The target is a bacterial IraD/Gp25-like domain-containing protein.

Target sequence: MVRQEQDVEEAIKIILLTRKGERPMRPEFGSDLHRLVFDPNDATSAGMAKRFVMEALARWEPRIEVTDVEAWADVADPGRLILSIHYQFLSTNSIRNLVFPYYVIPGEE

Starting antibody Fv, with VH and VL each numbered sequentially: VH: QVQLKQSGPGLVQPSQSLSITCTVSGFSLTDYLVHWVRQSPGKGLEWLGVIDDEGNTLYNTPFTSRLSINKDNSKSQVFFKMNSLQSNDTAIYYCARAYDKNSDAFDYWGQGTLVTVSA VL: DILLTQSPVILSVSPGERVSFSCRASQSINFLLHWYQQRTNGSPRLLIKYTEFKADGIPSRFSGSGSGTDFTLSINSVESEDIADYYCQQESGYPLTFGAGTKLELK

Folding the sequences together gives this model.
Amino acid sequence: MVRQEQDVEEAIKIILLTRKGERPMRPEFGSDLHRLVFDPNDATSAGMAKRFVMEALARWEPRIEVTDVEAWADVADPGRLILSIHYQFLSTNSIRNLVFPYYVIPGEE
Amino acid sequence: QVQLKQSGPGLVQPSQSLSITCTVSGFSLTDYLVHWVRQSPGKGLEWLGVIDDEGNTLYNTPFTSRLSINKDNSKSQVFFKMNSLQSNDTAIYYCARAYDKNSDAFDYWGQGTLVTVSA
Amino acid sequence: DILLTQSPVILSVSPGERVSFSCRASQSINFLLHWYQQRTNGSPRLLIKYTEFKADGIPSRFSGSGSGTDFTLSINSVESEDIADYYCQQESGYPLTFGAGTKLELK
């Protein structure tokens, strides 16, 4: 139980943090989240983040169904977006929430 | 129990060809990528190439003209062939499994094949 | 090609000490870095994948951190079985490349 859930959480992070095109043998793998670096509007970035997360996980993590994605600017670190991903394990129908930070604007451009 | 077992010659004359067979068990070659890596005192660990789950290959540029990787999914075997060996090709040659189709982390390695190219 | 520079070349420590291994990339590799242990006469053994995720069966004393160009493998209390060579490997670009390794030895 805990091990299988930990494995899915690791996979979600790997999928979302991998930029599409980083893998020549698998250029479609990953997400478009890295494109948020070019968006100065936090509200627009949150909406795009939701779309990019749902598209990536629907394609690359078949063990789950994403039910909702929320995103908001980190008050303590405005270069960082907090992602809250609600998903359901298809095998057990268990519902989970993964919260992790994503840097929208790298430390330098 | 995932295993990669290697066979092939240990002593090779200059300009001859090297052939190594990597026989896998505990997983299917239709589900995983297999890479080849060699290790030598002069260059350390050096990636040579990969064969993917569909049989497509990618080789490290210096080896493109003399390296051939093939497989037989039904026999669970990956075949490594390298032509025109010279003394600087003396190394331990490994086959290694990538963690999953979308990863290049090598979670299981063969035992290695020591290849000595006589001077 | 992406160059991985490991430092130091040799780490000499006493049992029970904390040790850290450095790997620096010539360009950003995001989080796409893996760590391997190789004991004398053995094949490489995957320790840490993707900067921080321990492979199956790896003791809790091992951990990894970093991002971008600077990465660290740590052992919080060295044991005699940890005597080995340690290598980093990137998967951000082809060809895949390895560091030259850091040798861990006991005083």
């Amino acid at each position: 139980m805990v091990r299988q859930e930990q494995d899915v959480e690791e996979a979600i992070k790997i999928i979302l943090l991998t930029r599409k095109g980083e893998r020549p043998m698998r250029p479609e793998f990953g997400s478009d989240l890295h494109r948020l670096v070019f968006d100065p509007n936090d509200a627009t970035s949150a909406g795009m983040a939701k779309r990019f997360v749902m598209e990536a996980l629907a394609r690359w993590e078949p063990r789950i169904e994403v039910t909702d994605v929320e995103a908001w600017a980190d008050v303590a670190d405005p270069g960082r977006l907090i992602l809250s991903i609600h998903y359901q394990f298809l095998s057990t129908n268990s519902i989970r929430n993964l919260v992790f930070p994503y840097y929208v604007i790298p430390g330098e451009e | 129990q995932v295993q990669l077992k290697q066979s092939g010659p240990g002593l090779v004359q200059p300009s001859q060809s090297l052939s190594i067979t990597c026989t896998v068990s505990g997983f299917s070659l239709t589900d995983y990528l297999v890479h080849w890596v060699r290790q030598s005192p002069g260059k350390g660990l050096e990636w040579l190439g990969v064969i993917d789950d569909e049989g497509n290959t990618l080789y490290n540029t210096p080896f493109t003209s003399r390296l051939s990787i093939n497989k037989d999914n039904s026999k669970s075997q990956v075949f490594f062939k390298m032509n025109s060996l010279q003394s600087n090709d003396t190394a331990i040659y490994y086959c290694a499994r990538a963690y999953d189709k979308n990863s290049d982390a090598f979670d299981y390695w063969g035992q290695g094949t020591l290849v000595t190219v006589s001077a | 090609d992406i160059l991985l520079t490991q430092s130091p070349v040799i780490l000499s420590v006493s049992p029970g000490e904390r040790v850290s291994f450095s790997c620096r990339a010539s360009q950003s590799i995001n989080f796409l870095l893996h760590w391997y242990q190789q004991r004398t006469n053995g094949s490489p053994r995957l320790l840490i994948k993707y900067t921080e995720f321990k492979a199956d069966g790896i003791p809790s004393r091992f951990s990894g951190s970093g991002s971008g160009t600077d990465f660290t493998l740590s052992i919080n209390s060295v044991e005699s079985e940890d005597i080995a060579d340690y290598y980093c490997q990137q998967e951000s670009g082809y060809p895949l490349t390895f560091g030259a390794g850091t040798k861990l030895e006991l005083k």

Every structure and binding outcome here is computed rather than measured.

The first candidate has tyrosine in place of VH Leu33 and tryptophan in place of VL Glu91. The predicted effect on affinity is detrimental. Leu33 only grazes target Arg26, but Glu91, in CDR-L3, forms a salt bridge with target Arg23 that tryptophan cannot make. That loss may matter, although the candidate has no reliable pose and the changes cannot be separated.

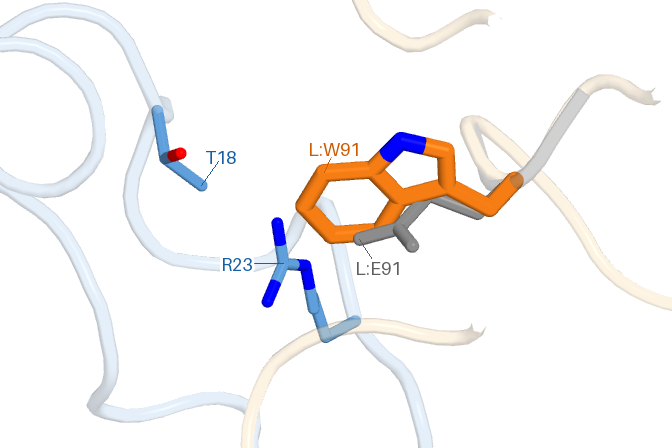
Tryptophan (orange) in place of VL Glu91 (gray), laid onto the earlier design's pose, with target Thr18 and Arg23 (blue). Throughout, dashed lines are the polar contacts of just the one model drawn; the description keeps to bonds found in a majority of the models.

Valine in place of VL Phe53 renders the binder less sticky in the model. This CDR-L2 ring lies against the target's helical Glu10 and Lys13. The new pose is uncertain, but valine is probably too short to cover the aliphatic stems of those side chains.

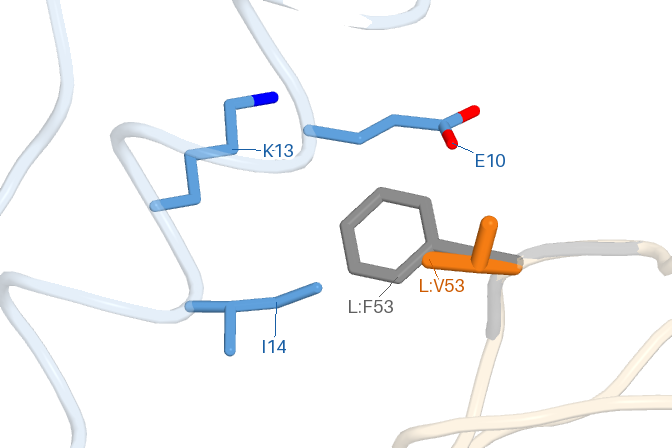
Valine in place of VL Phe53, laid onto the earlier design's pose, with target Glu10, Lys13 and Ile14.

Valine in place of VH Ser103 appears to compromise predicted binding. The serine, in CDR-H3, hardly meets target Arg23, and valine yields no dependable pose. So faint a contact does not explain the result, though a branched hydrophobic residue may suit this loop poorly.

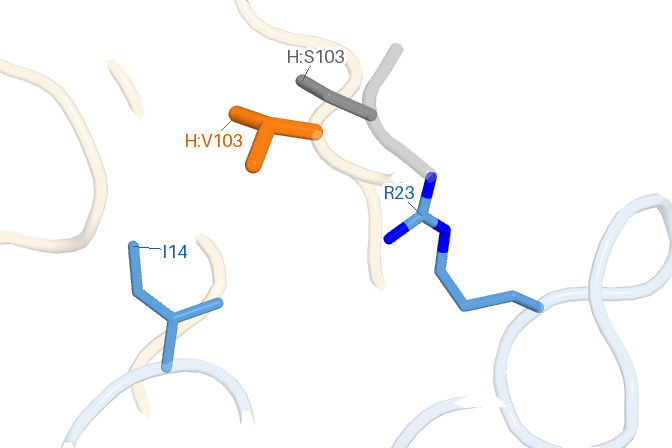
Valine in place of VH Ser103, with target Ile14 and Arg23.

Serine in place of VH Asn102 pushes computed binding downward. This CDR-H3 asparagine makes a backbone hydrogen bond to target Arg23 and rests against target Phe29. Serine could in principle keep a backbone bond, so reduced packing is the likelier cause, but the complex is too uncertain to tell.

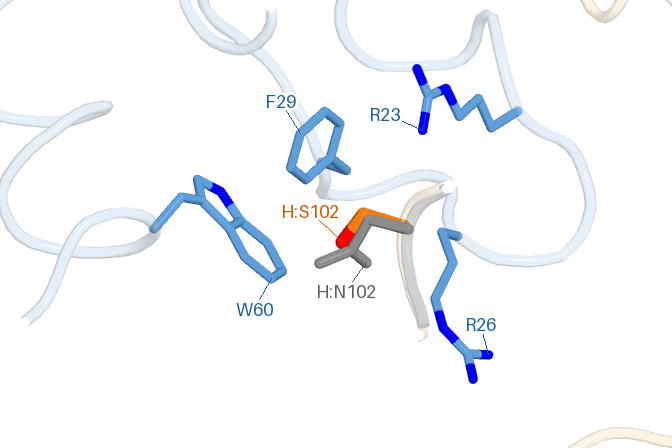
Serine in place of VH Asn102, with target Arg23, Arg26, Phe29 and Trp60.

With proline in place of VH Asp53 and glutamate in place of VL Ser92, the modelled interface is plausibly less stable. Proline removes a CDR-H2 salt bridge to target Arg26 and constrains the backbone. Glutamate brings negative charge to where serine brushes target Glu22. Either could hurt, and no trustworthy pose emerges.

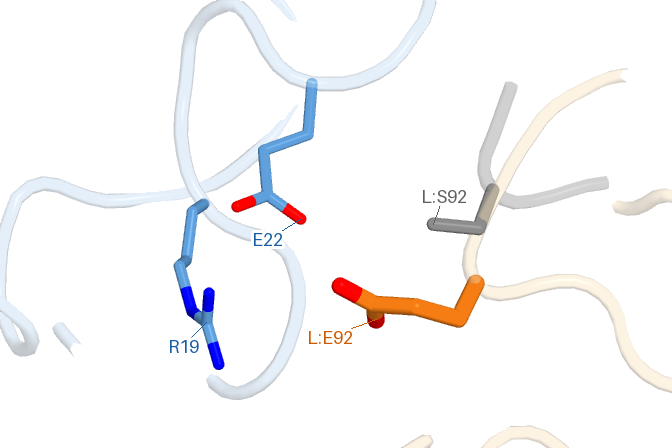
Glutamate in place of VL Ser92, with target Arg19 and Glu22.

The next candidate has phenylalanine in place of VH Lys101 and arginine in place of VL Asp56. The expected effect on affinity is unfavorable. Lys101 has little contact with target Arg26, whereas Asp56, in CDR-L2, pairs with target Arg3. Reversing that charge could turn attraction into repulsion, though the model cannot place this binder with confidence.

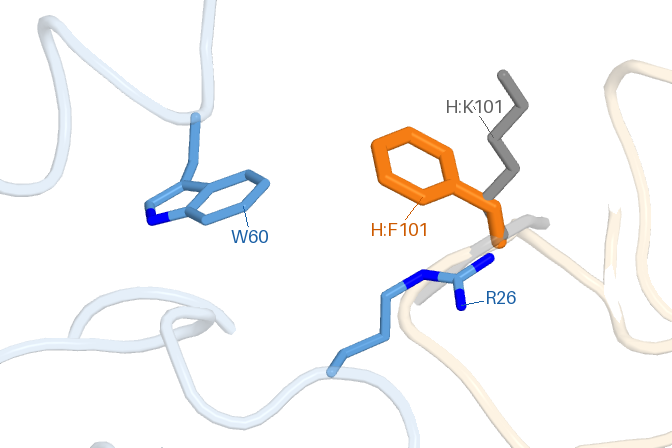
Phenylalanine in place of VH Lys101, with target Arg26 and Trp60.

Valine in place of VL Tyr50, together with lysine in place of VL Ser92, leaves the binder less sticky by prediction. The CDR-L2 tyrosine covers target Ile14 and hydrogen-bonds to target Arg23, and valine has neither its reach nor its hydroxyl. Without a settled pose, any benefit of lysine near target Glu22 stays hidden.

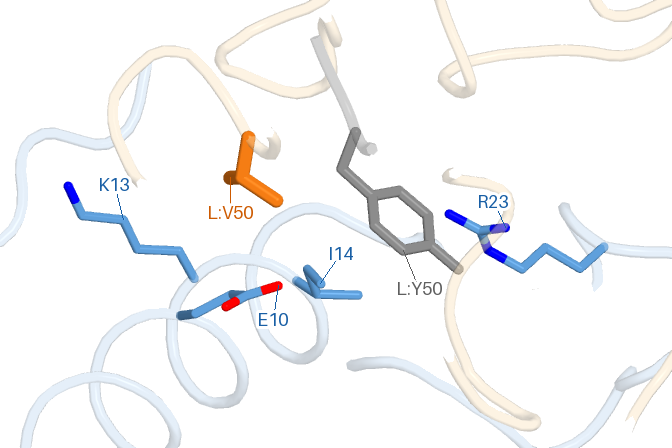
Valine in place of VL Tyr50, with target Glu10, Lys13, Ile14 and Arg23.

Isoleucine in place of VH Leu33, with glycine in place of VL Asn30, appears to weaken modelled binding. The first change alters the shape of a CDR-H1 side chain at the edge of target Arg26. The second removes the CDR-L1 amide that hydrogen-bonds to the backbone of target Leu17 and may loosen the loop. The resulting arrangement is unresolved.

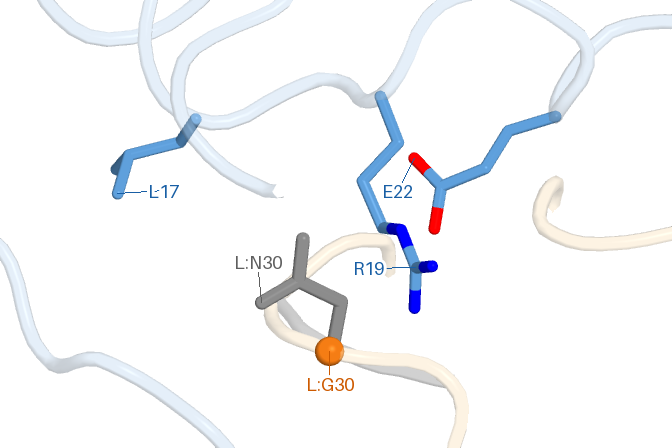
Glycine in place of VL Asn30, with target Leu17, Arg19 and Glu22.

Tryptophan in place of VH Leu33, again with glycine in place of VL Asn30, sends predicted binding down. The same hydrogen bond to target Leu17 is given up, and no convincing pose forms. Glycine is the shared suspect, but both replacements for Leu33 could also be unfavorable.

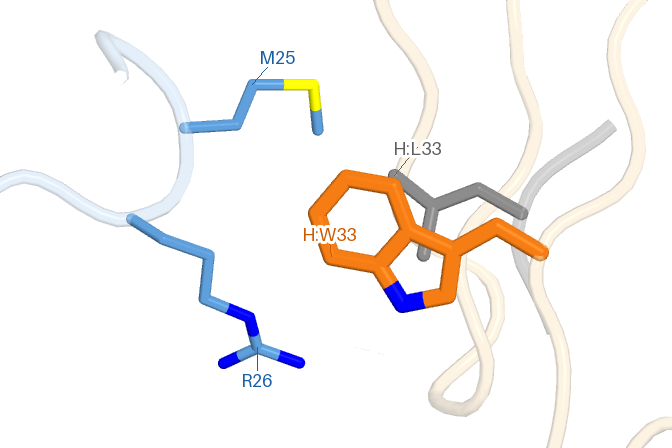
Tryptophan in place of VH Leu33, with target Met25 and Arg26.

After histidine in place of VL Phe31 and aspartate in place of VL Glu52, the computed interface is likely less stable. Phe31, in CDR-L1, sits on target Ile14, Leu17 and Thr18, while Glu52 has no lasting contact. Polar histidine may suit that largely hydrophobic patch poorly, although the pose is too doubtful to confirm it.

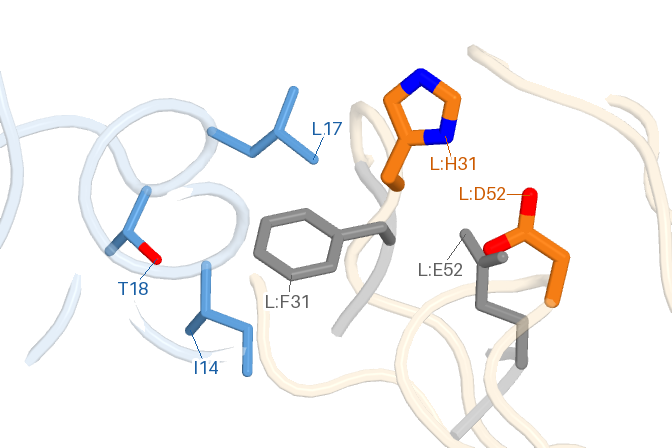
Histidine in place of VL Phe31 and aspartate in place of VL Glu52, with target Ile14, Leu17 and Thr18.

The next change is lysine in place of VL Leu32. The predicted effect on affinity is beneficial. Leucine merely leans on target Glu22, whereas lysine forms a salt bridge with it and both packs against and hydrogen-bonds to target Thr18. A long, positive side chain seems to match this polar loop better.

The gain comes even though VL Asn30 loses its bond to target Leu17, VL Tyr94 leaves target Met25, and VH Lys101 approaches the like-charged target Arg26. This candidate becomes the best design so far.

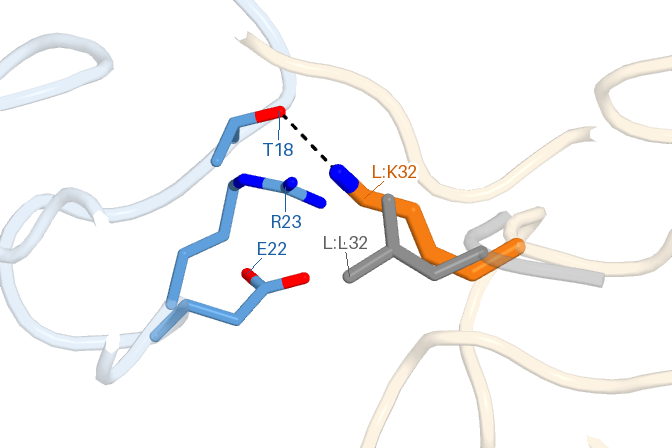
Lysine in place of VL Leu32, with target Thr18, Glu22 and Arg23.

Lysine in place of VH Asn56, with valine in place of VL Phe31, makes the modelled binder about as sticky as the best design so far. Lysine packs against target Met25, which asparagine only skims. Valine gives up the ring's hold on target Ile14 and scarcely reaches target Leu17. The gain and loss may cancel, and neither change is kept.

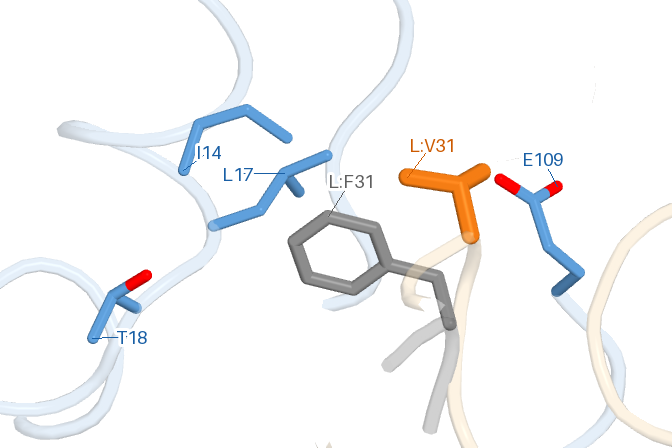
Valine in place of VL Phe31, with target Ile14, Leu17, Thr18 and Glu109.

Asparagine in place of VH Asp104, with serine in place of VL Tyr94, appears to compromise predicted binding severely. Asp104, in CDR-H3, forms a salt bridge with target Arg23, and Tyr94, in CDR-L3, lies against target Pro24. Removing both the charge and the ring plausibly undermines the grip on this loop, and no credible pose remains.

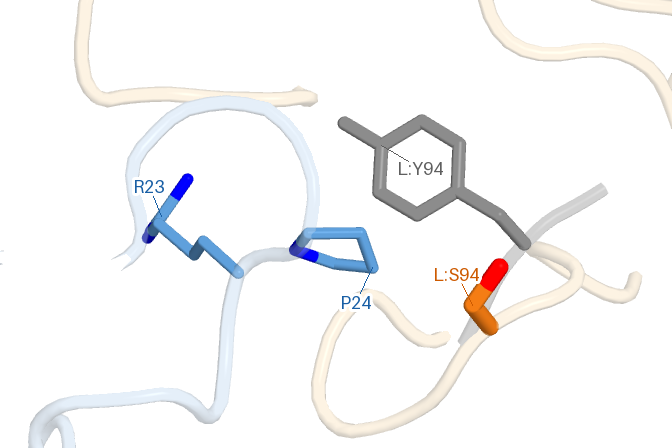
Serine in place of VL Tyr94, with target Arg23 and Pro24.

Glutamate in place of VH Leu58, again with asparagine in place of VH Asp104, lowers computed binding. In CDR-H2, glutamate keeps leucine's contact with target Met25 but loses target Pro24. Asparagine makes no steady contact where aspartate bridges to target Arg23.

New contacts from VL Lys32, Tyr50 and Tyr94, and relief of the like-charge approach at VH Lys101, do not compensate. Both candidates with Asn104 fall behind, suggesting that the negative charge matters, though neither isolates it.

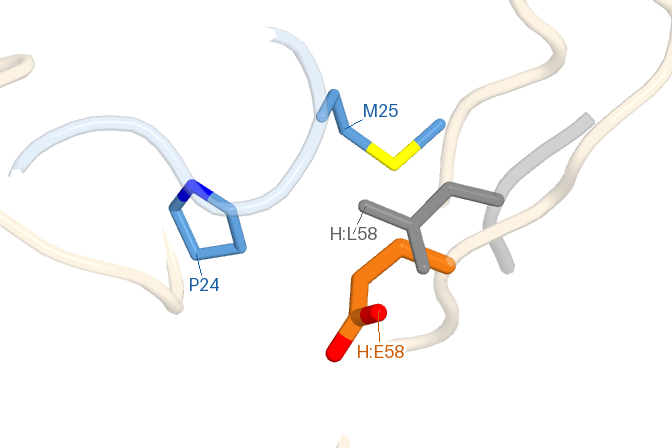
Glutamate in place of VH Leu58, with target Pro24 and Met25.

With glutamate in place of VH Ser103 and arginine in place of VL Ser92, the predicted interface is plausibly more stable. Both serines make only glancing contacts. Glutamate now packs against target Ile14, and arginine against target Glu22, despite lying near the positive target Arg19. VH Tyr99 also gains a hydrogen bond to target Asp7.

Longer side chains may help by reaching more surface, but the credit cannot be divided, and the earlier candidate with lysine at VL 92 shows that length there is no guarantee. Both changes join Lys32 in the best design so far.

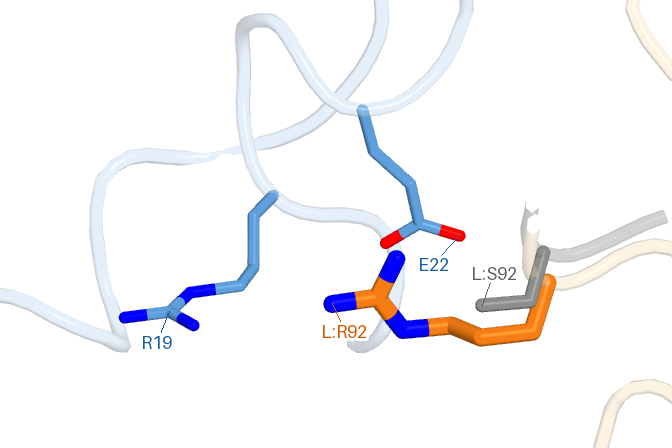
Arginine in place of VL Ser92, with target Arg19 and Glu22.

The next candidate has glutamate in place of VH Asp53 and leucine in place of VL Lys32. The expected effect on affinity is strongly detrimental. Asp53 by now barely reaches target Arg26, and glutamate forms a salt bridge there, as does VH Asp52, while VH Lys101 and Asn102 lose their contacts with it.

Leucine surrenders the bonds to target Thr18 and Glu22, although VL Arg92 picks up a salt bridge to the latter. Given the earlier gain from lysine alone, its removal probably accounts for much of the drop.

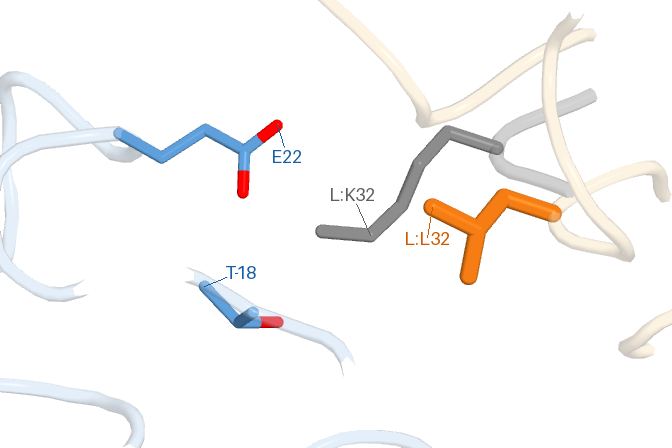
Leucine in place of VL Lys32, with target Thr18 and Glu22.

Serine in place of VH Val50, with valine in place of VH Asp107, renders the binder stickier in the model. Serine, in CDR-H2, retreats from target Met25, and VH Leu33 now packs against that methionine. VH Glu103 loses target Ile14, and position 107, in CDR-H3, has no steady target contact before or after.

The contacts do not readily explain the gain, which may come from a shift in how the loops sit. Both changes carry forward into the best design so far.

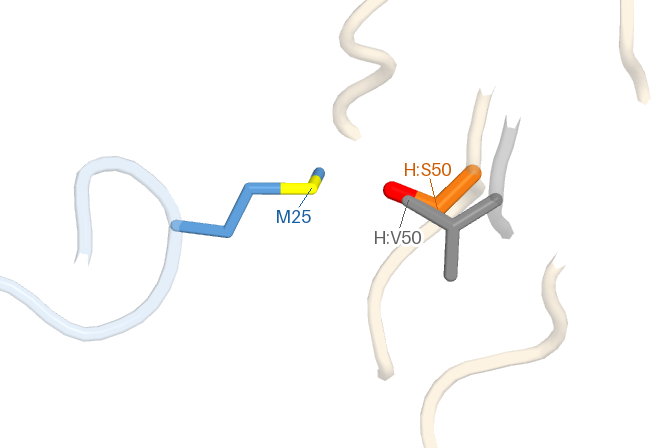
Serine in place of VH Val50, with target Met25.

Tryptophan in place of VH Leu33, with methionine in place of VL Phe31, appears to weaken predicted binding sharply. Tryptophan keeps target Met25 and adds target Arg26, but VH Asn102 loses its hydrogen bond to that arginine. Methionine keeps target Leu17 and lets go of target Ile14, as does VL Phe53.

Valine at VL 31 also loses Ile14 in a candidate with little predicted change, so the bulky tryptophan may share the blame by displacing its neighbors.

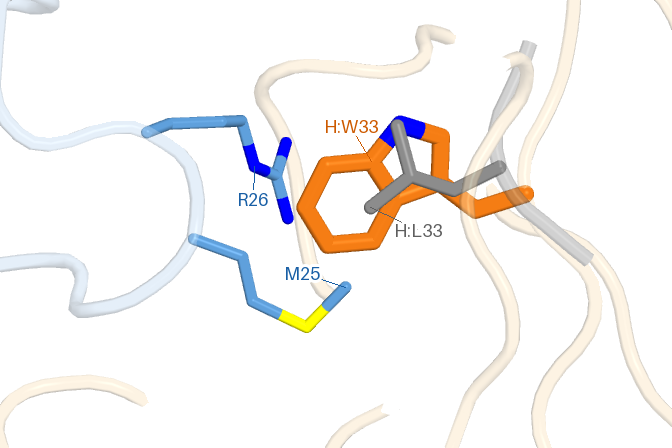
Tryptophan in place of VH Leu33, with target Met25 and Arg26.

The best design overall carries VH Ser50, Glu103 and Val107 with VL Lys32 and Arg92. It is predicted to bind far better than the starting antibody, with a confidently modelled interface.

Final sequence: VH: QVQLKQSGPGLVQPSQSLSITCTVSGFSLTDYLVHWVRQSPGKGLEWLGSIDDEGNTLYNTPFTSRLSINKDNSKSQVFFKMNSLQSNDTAIYYCARAYDKNEDAFVYWGQGTLVTVSA VL: DILLTQSPVILSVSPGERVSFSCRASQSINFKLHWYQQRTNGSPRLLIKYTEFKADGIPSRFSGSGSGTDFTLSINSVESEDIADYYCQQERGYPLTFGAGTKLELK

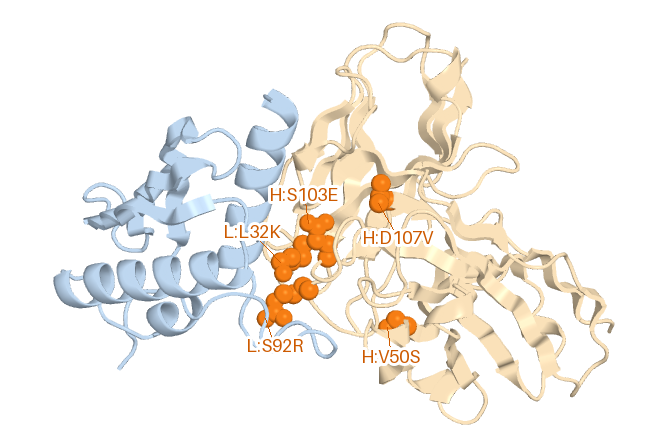
The whole final complex, with the target in pale blue, the binder in pale orange and the side chains that differ from the start as orange spheres.

The predictions favor a binder that grips the target's loop from Thr18 to Phe29 with complementary charges and covers the neighboring helix with aromatic rings. The clearest preference is lysine at VL 32, pairing with target Glu22 and hydrogen-bonding to target Thr18. Target Arg23 is served by acidic side chains at VH 104 and VL 91, along with backbone hydrogen bonds from VH Asn102 and Glu103. Asn102 also engages target Arg26 and Phe29.

On the helical surface, the models favor VL Phe31, Tyr50 and Phe53 over target Glu10, Lys13, Ile14 and Leu17, with VL Asp56 meeting target Arg3 and VH Tyr99 bonding to target Asp7. Target Pro24 and Met25 take mostly hydrophobic cover from VH Leu33, VH Leu58 and VL Tyr94. VH Glu103 with VL Arg92, and VH Ser50 with Val107, are supported only as pairs.

The predictions argue against neutralizing or reversing the acids that face target Arg23 and Arg3, returning leucine to VL 32, shrinking VL Phe53 or VH Asn102, and placing valine at VH 103. Bulky rings at VH 33 also look unpromising, though they appear only alongside other changes. Added salt bridges do not ensure better predicted binding when they come at the cost of established contacts.